Q: The target is the terminase small subunit from an Alphaproteobacteria bacterium.

Target sequence: MTDAAKNNQEIDQELDALATIIKRAERDLADDKMLTIGGLPERTQAVCAKVAEMPVEDGRQYTARLNALISELDTLGKNIASQQQDLLERLTKMDDENPAQNEPEQNGPGQT

Starting nanobody (both chains are numbered sequentially): QVQLVESGGGLVQPGRSLRLSCAASGYAVRFLLMAWYRQAPGKQRELVASIEMFGDTDYADSVKGRFTISRDNGKNTVYLQMNSLKPEDTAVYYCNVANLSYWGQGTQVTVSS

This is the structural model for those sequences.
Amino acid sequence: MTDAAKNNQEIDQELDALATIIKRAERDLADDKMLTIGGLPERTQAVCAKVAEMPVEDGRQYTARLNALISELDTLGKNIASQQQDLLERLTKMDDENPAQNEPEQNGPGQT
Amino acid sequence: QVQLVESGGGLVQPGRSLRLSCAASGYAVRFLLMAWYRQAPGKQRELVASIEMFGDTDYADSVKGRFTISRDNGKNTVYLQMNSLKPEDTAVYYCNVANLSYWGQGTQVTVSS
């Protein structure tokens, strides 16, 4: 296997791993699991830097995948932040609007 | 998380020039497929120009030879230099990373005599 083929294989594997992690996180978020992005932005930027250092003819094949990955990660991060903000607003609104009528009994977490 | 802010629009006479700026944060513009789009009232948003990681550019036929996309990696900013402006260039101009599903406020360009 040539050095270029090994480098392409490493990039392909990292991009596939990142895409898989993001897809799993999107499913977990849709299931109302609490999430953090962790080190995904840093890891994604590292693979971008590796692609940018490749010869143009080798690196060009990855630009569409990199942009899709960055877009998906950005959307995931915004959706996580939105979920947290929506929960905060609902808790605040329950406190304001009539807590005795709107307050769930002590059984909140068991209801999911 | 990518944030993009467009600026530099205004009212200009035909034949004049404007330079639009797109200041980015969250990711380095060097790594992104950055694009300028425009939307005139009652029309669909259209791609105007793009620049990708390796410096290749693309332009809509209606602006080739008049508009130039460029970037300054040190300022994390992408530019659209618009020369020989025409009334049909009147639109709100947006910068975006290709495949992002949301849009900012944009910057208004009005070309009127």
């Amino acid at each position: 296997m040539t050095d270029a083929a090994k480098n392409n294989q490493e990039i392909d594997q990292e991009l596939d791993a990142l895409a898989t992690i993001i897809k799993r996180a999107e499913r977990d978020l849709a299931d109302d699991k609490m999430l953090t992005i962790g080190g995904l932005p840093e890891r994604t930027q590292a693979v971008c830097a590796k692609v940018a250092e490749m010869p143009v003819e080798d690196g060009r094949q990855y630009t569409a995948r990199l942009n899709a990955l960055i877009s998906e990660l950005d959307t995931l991060g915004k959706n996580i932040a939105s979920q947290q903000q929506d929960l905060l607003e609902r808790l605040t609104k329950m406190d304001d609007e009539n807590p005795a009528q709107n307050e769930p009994e002590q059984n909140g977490p068991g209801q999911t | 998380q990518v944030q993009l802010v467009e600026s530099g629009g205004g009212l200009v006479q035909p034949g004049r020039s404007l330079r639009l700026s797109c200041a980015a944060s969250g990711y380095a513009v060097r790594f992104l497929l950055m694009a300028w789009y425009r939307q005139a009232p009652g029309k669909q948003r259209e791609l105007v120009a793009s620049i990708e990681m390796f410096g290749d550019t693309d332009y809509a036929d209606s602006v080739k030879g008049r508009f130039t996309i460029s970037r300054d990696n040190g300022k994390n900013t992408v530019y659209l230099q618009m020369n020989s402006l025409k009334p049909e260039d009147t639109a709100v101009y947006y910068c975006n990373v290709a495949n992002l599903s949301y849009w900012g406020q944009g910057t208004q360009v009005t070309v009127s005599s």

A: All structures and binding effects here are predicted by computation, not measured.

Q: Claim: the nanobody variant with Phe31→His, Phe54→Ser and Ala98→Leu binds about as well as the starting sequence. True or false?

A: False; predicted binding is far worse. In the parent, Phe31 in CDR1 rests on target Cys48, Ala49 and Ala52, while Phe54 in CDR2 spans target Val51, Ala52, Val56, Gly59, Arg60 and Thr63. Ala98 only grazes the target. The variant has no reliable pose, but polar replacements probably cover these largely nonpolar patches poorly.

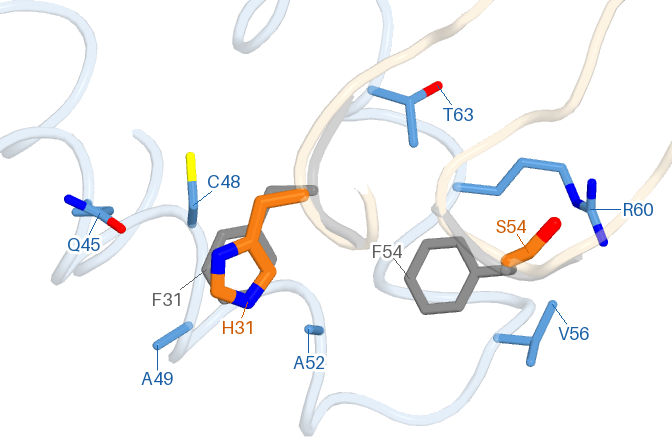
Phe54→Ser and Phe31→His on the parent's pose near target Cys48, Ala52 and Val56, with old side chains gray, new ones orange and target residues blue. Dashes in these pictures mark polar contacts in a single prediction; some don't hold up in repeat predictions, and the text doesn't count them.

Q: Tell me if Tyr27→Trp with Met53→Val compromises binding.

A: Yes, predicted binding is compromised. Binder Tyr27 lies against target Gln45 and Ile70, and Met53 against Val51 and Ala52. The new pose is uncertain; tryptophan may fit differently, or valine may lack methionine's reach.

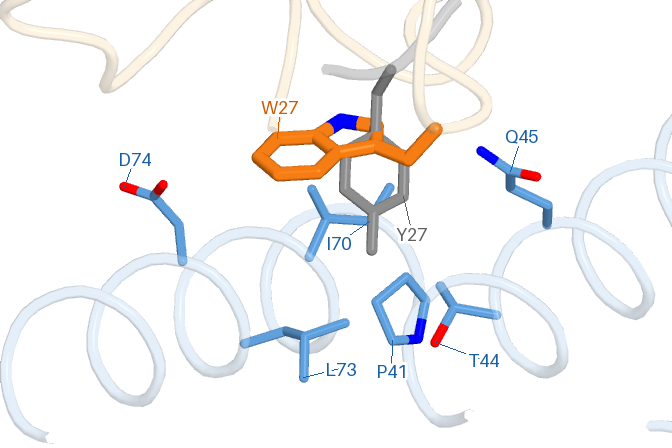
Tyr27→Trp near target Pro41, Gln45 and Ile70.

Q: Should the Leu32→Ile variant be considered a downgrade from the parent sequence?

A: No, it is modelled as a lateral move, and the parent stays. Both isomers touch target Ile70. Binder Tyr27 loses its contact with Gln45, and Asn99 its backbone hydrogen bond to Ser71, at little apparent cost.

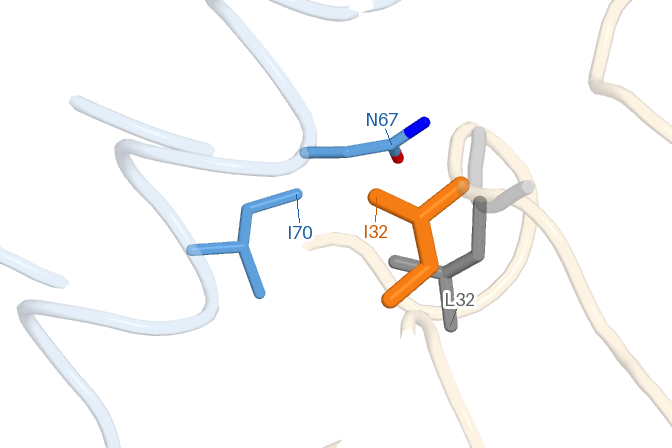
Leu32→Ile beside target Asn67 and Ile70.

Q: True or false: Tyr27→Leu with Asp56→Gln strengthens binding.

A: False; computed binding gets weaker. The binder gives up a ring against target Gln45 and Ile70, and the negative charge behind Asp56's salt bridge to target Arg60. Either loss could matter, and no clear pose emerges.

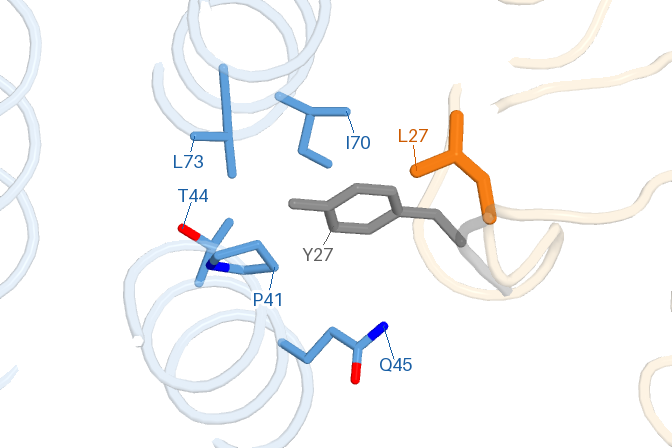
Tyr27→Leu near target Gln45 and Ile70.

Q: Give me a call on Leu33→Ser, Phe54→Ile and Leu100→Ser: keep, cut, or indifferent?

A: Cut; predicted binding worsens. Binder Leu33 touches target Asn67 and bonds to it through the backbone, while Leu100 in CDR3 meets Ser71. The variant cannot be placed with confidence, but isoleucine may cover too little of Phe54's broad patch.

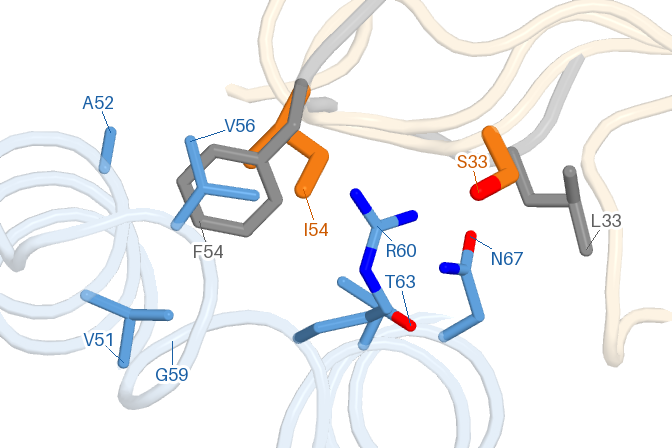
Phe54→Ile and Leu33→Ser on the parent's pose, near target Val56, Arg60 and Asn67.

Q: Claim: the variant with Leu32→Phe and Glu52→Pro binds about as well as the parent sequence.

A: False; it is expected to bind worse. Proline cannot form binder Glu52's salt bridge to target Arg60 and may distort CDR2, while phenylalanine may crowd target Ile70. Without a dependable pose, these remain inferences.

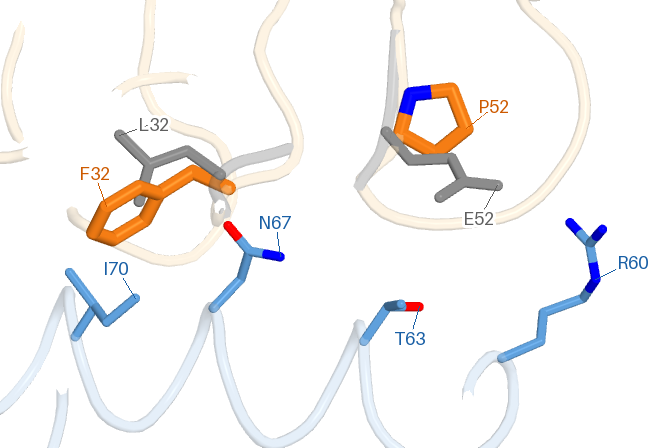
Leu32→Phe and Glu52→Pro on the parent's pose, near target Ile70 and Arg60.

Q: Tell me if Ala28→Phe, Leu32→Ile and Leu100→Met compromise binding.

A: They don't; they strengthen predicted binding, and this becomes the parent sequence. Where binder Ala28 only brushed target Gln45, phenylalanine reaches Pro41, Thr44, Gln45, Ile70 and Leu73. Ile32 stays on Ile70, position 100 shifts from Ser71 to Ile70 and Asp74, and binder Met53 picks up Thr63. Filling a mostly nonpolar site with a ring plausibly helps, though that substitution is not isolated.

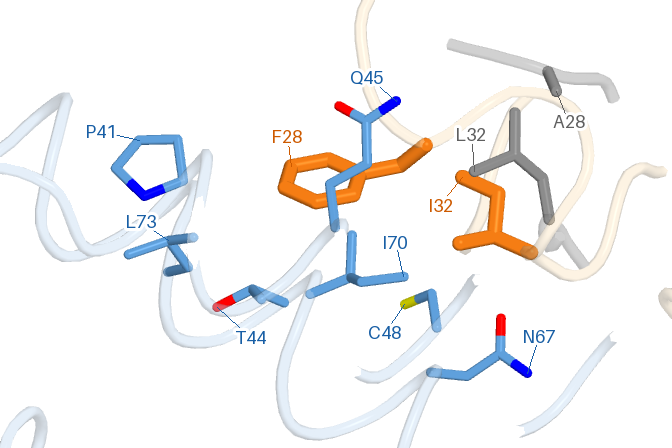
Ala28→Phe and Leu32→Ile, with the binders superimposed, near target Pro41, Ile70 and Leu73.

Q: Is the variant with Phe31→Asp, Phe54→Tyr and Ala98→Arg a downgrade?

A: Yes, a large predicted downgrade, with no convincing pose. Aspartate puts a charge where binder Phe31 covered target Cys48, Ala49 and Ala52, which is probably costly. Tyrosine adds a hydroxyl to the ring serving the Val56 patch, and arginine adds bulk where Ala98 had no stable contact.

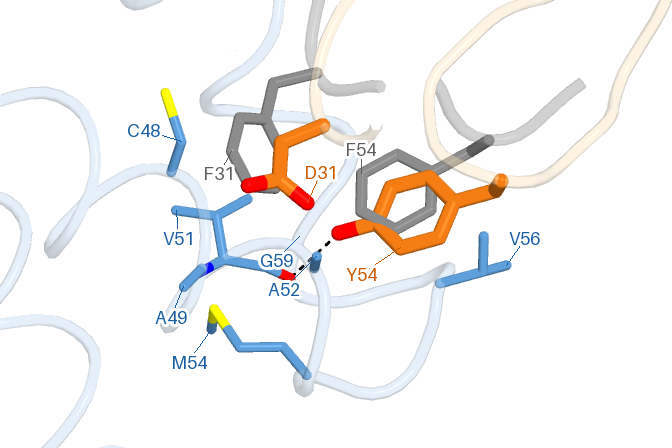
Phe54→Tyr and Phe31→Asp near target Cys48, Ala52 and Val56.

Q: True or false: Ile32→Leu, Thr57→Ala and Met100→Leu strengthen binding.

A: True, modelled binding improves, and all three carry forward alongside Phe28. Restored binder Leu32 touches target Asn67 as well as Ile70, and Leu100 trades Ile70 and Asp74 for Ser71. Position 57 has no lasting target contact either way. These small shifts don't clearly explain the gain.

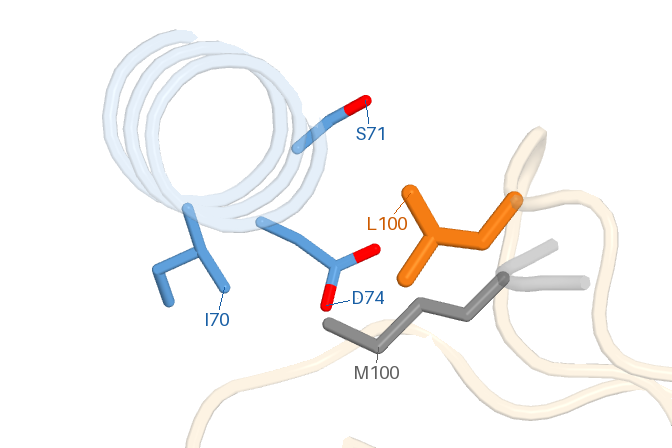
Met100→Leu near target Ile70, Ser71 and Asp74.

Q: Keep, cut, or indifferent on Tyr27→Ile, Leu32→Phe and Leu33→Gln?

A: Cut; predicted binding falls sharply. In the parent, these binder residues respectively meet target Pro41 and Gln45, nestle against Asn67 and Ile70, and make a backbone hydrogen bond to Asn67. The variant's pose is unresolved, but reshaping so much of CDR1 may spoil its fit.

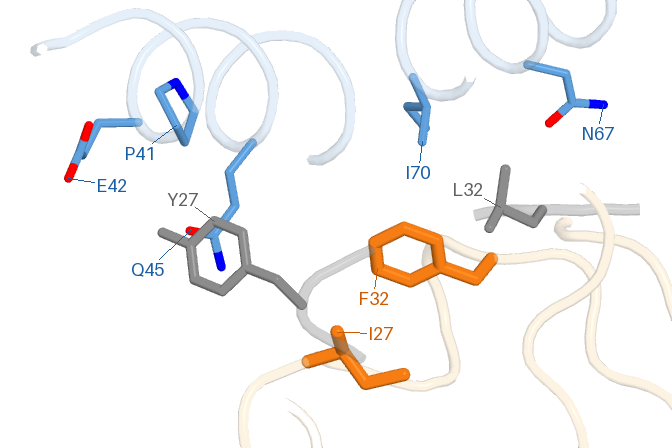
Leu32→Phe and Tyr27→Ile near target Pro41, Gln45 and Ile70.

Q: Claim: Phe31→Ile with Glu52→Tyr leaves binding about the same.

A: False; computed binding is far worse, with no trustworthy pose. The binder loses its flat ring over target Cys48 and Ala49, plus an acidic partner for Arg60. Hydrophobicity alone may not suffice at position 31, but the two effects cannot be separated.

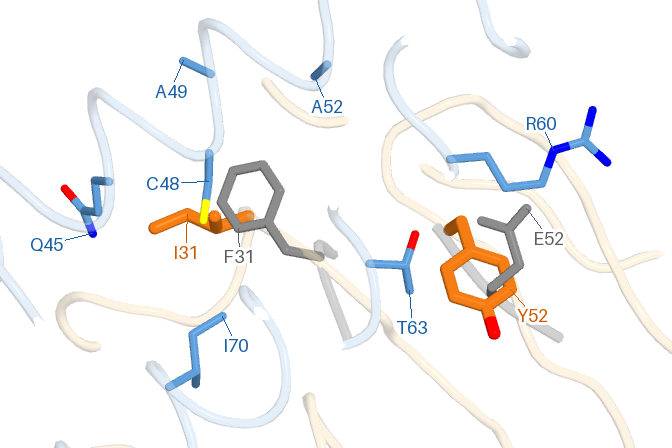
Phe31→Ile and Glu52→Tyr near target Cys48, Ala49 and Arg60.

Q: Tell me if Leu33→Ser with Asn99→Ala compromises binding.

A: It doesn't; predicted binding strengthens, making this the parent sequence. Binder Ser33 keeps the backbone hydrogen bond to target Asn67. Ala99 touches Asn67 and makes a backbone hydrogen bond to Ser71, where Asn99 had no persistent contact. Binder Asp56 gains packing against Arg60, although Tyr102 loses its hydrogen bond and packing with Asp74. Smaller side chains may let the loops settle closer. Leu33→Ser also appeared in a weaker variant, so its companions there may have been responsible.

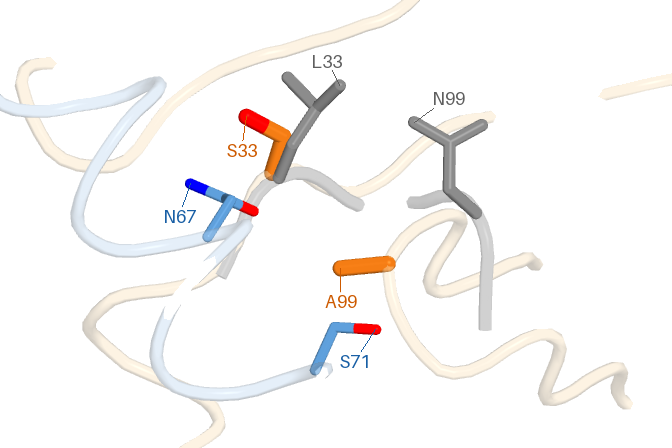
Asn99→Ala and Leu33→Ser beside target Asn67 and Ser71.

Q: Should Phe31→His, Leu100→Val and Tyr102→Pro count as a downgrade?

A: Yes, a steep one in the prediction, and the pose is uncertain. Histidine is more polar than the binder ring covering target Cys48 and Ala49, and valine is shorter than Leu100, now against target Ile70 and Asp74. Tyr102 only skims Asp74 and Lys78, but proline could disturb the backbone.

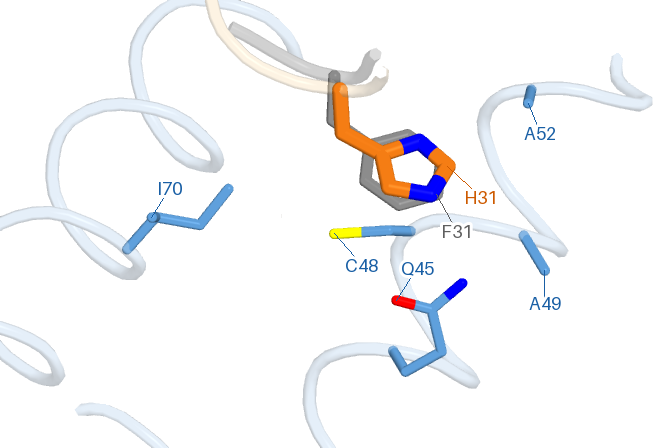
Phe31→His near target Cys48, Ala49 and Ala52.

Q: True or false: Arg30→Tyr with Leu32→Phe strengthens binding.

A: False; expected binding is much weaker, with no settled pose. Binder Arg30 has no regular target contact, whereas Leu32 sits against target Asn67 and Ile70. Every variant carrying Phe32 fares worse, suggesting limited room there, though it never appears alone.

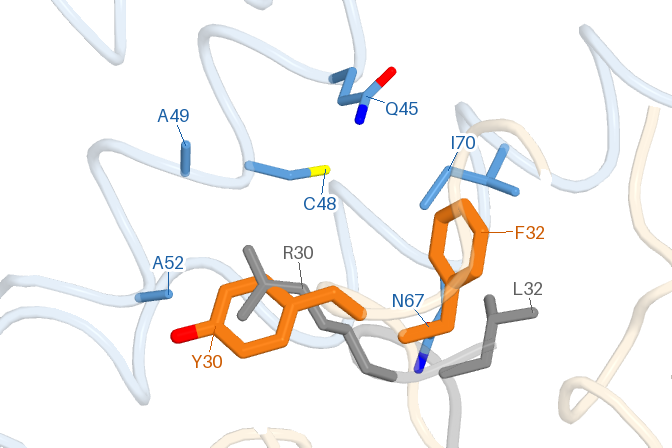
Leu32→Phe and Arg30→Tyr near target Gln45, Asn67 and Ile70.

Q: Give me a call on Ser33→Asp.

A: Keep; predicted binding improves, and the variant becomes the parent sequence. Binder Asp33 retains the backbone hydrogen bond to target Asn67 and adds another hydrogen bond and packing with it. A short carboxylate is well suited to accepting a bond from asparagine's amide. Binder Glu52 also regains its salt bridge to Arg60. Here the gain belongs to one substitution.

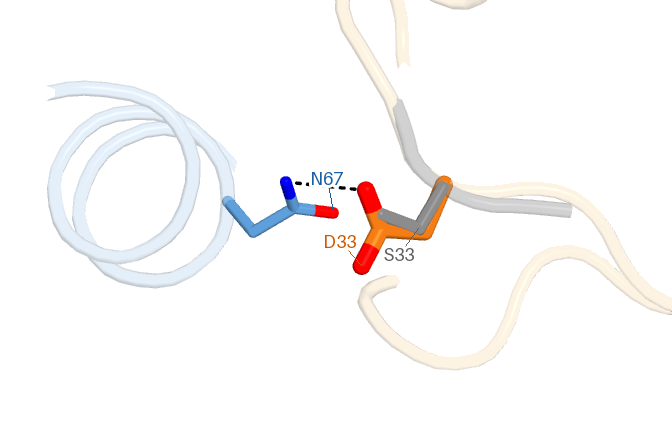
Ser33→Asp beside target Asn67.

Q: Claim: the variant with Leu32→His, Asp33→Glu and Phe54→Leu binds about as well as the parent sequence.

A: False; modelled binding is far worse. Histidine brings polarity next to target Ile70, glutamate may overshoot Asn67, and leucine offers less surface to the patch from Val51 to Thr63. With no reliable pose, the cause stays open.

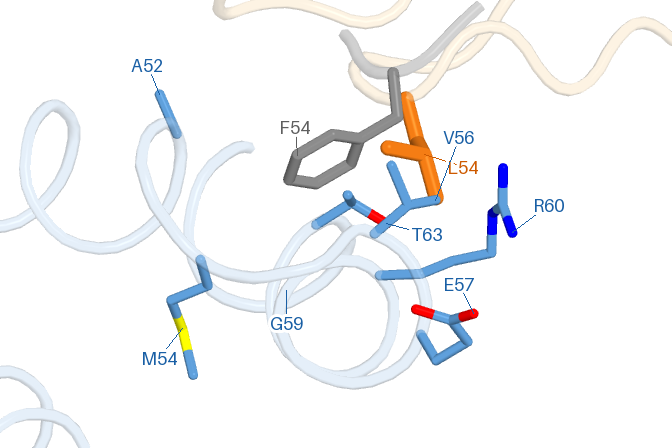
Phe54→Leu on the parent's pose, near target Ala52, Val56 and Arg60.

Q: Which design is best overall, and what does this target want?

A: The Asp33 variant, predicted to bind far better than the start, with a confidently modelled interface. Its net substitutions are Ala28→Phe, Leu33→Asp, Thr57→Ala and Asn99→Ala.

Final sequence: QVQLVESGGGLVQPGRSLRLSCAASGYFVRFLDMAWYRQAPGKQRELVASIEMFGDADYADSVKGRFTISRDNGKNTVYLQMNSLKPEDTAVYYCNVAALSYWGQGTQVTVSS

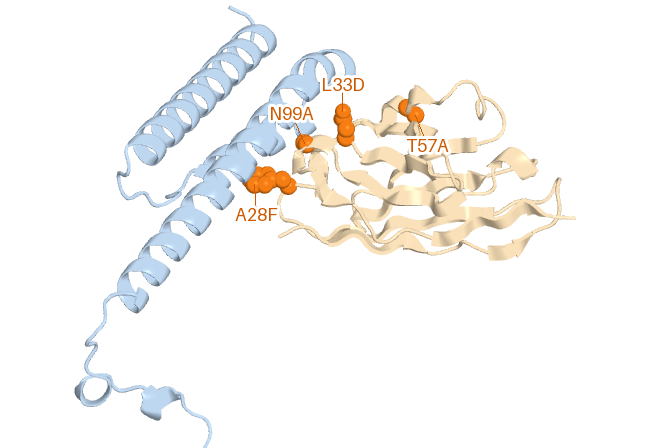
The final complex, with the target pale blue, the binder pale orange and side chains that differ from the start as orange spheres.

A: The predictions favor aromatic coverage of the target's helices: binder Tyr27 on Pro41 and Gln45, Phe28 reaching Ile70 and Leu73, Phe31 over Cys48 and Ala49, and Phe54 across the Val51 to Thr63 patch. They favor aliphatic binder residues between these rings and beside them, with Leu32 and Leu100 at target Ile70 and Met53 at Ala52 and Thr63. On the polar side, they favor Asp33 for target Asn67, a small Ala99 near Ser71, and acidic Glu52 and Asp56 for Arg60.

They disfavor replacing binder Tyr27, Phe31 or Phe54, putting a ring at position 32, or removing either acid facing Arg60, although each of these warnings rests on variants with several substitutions.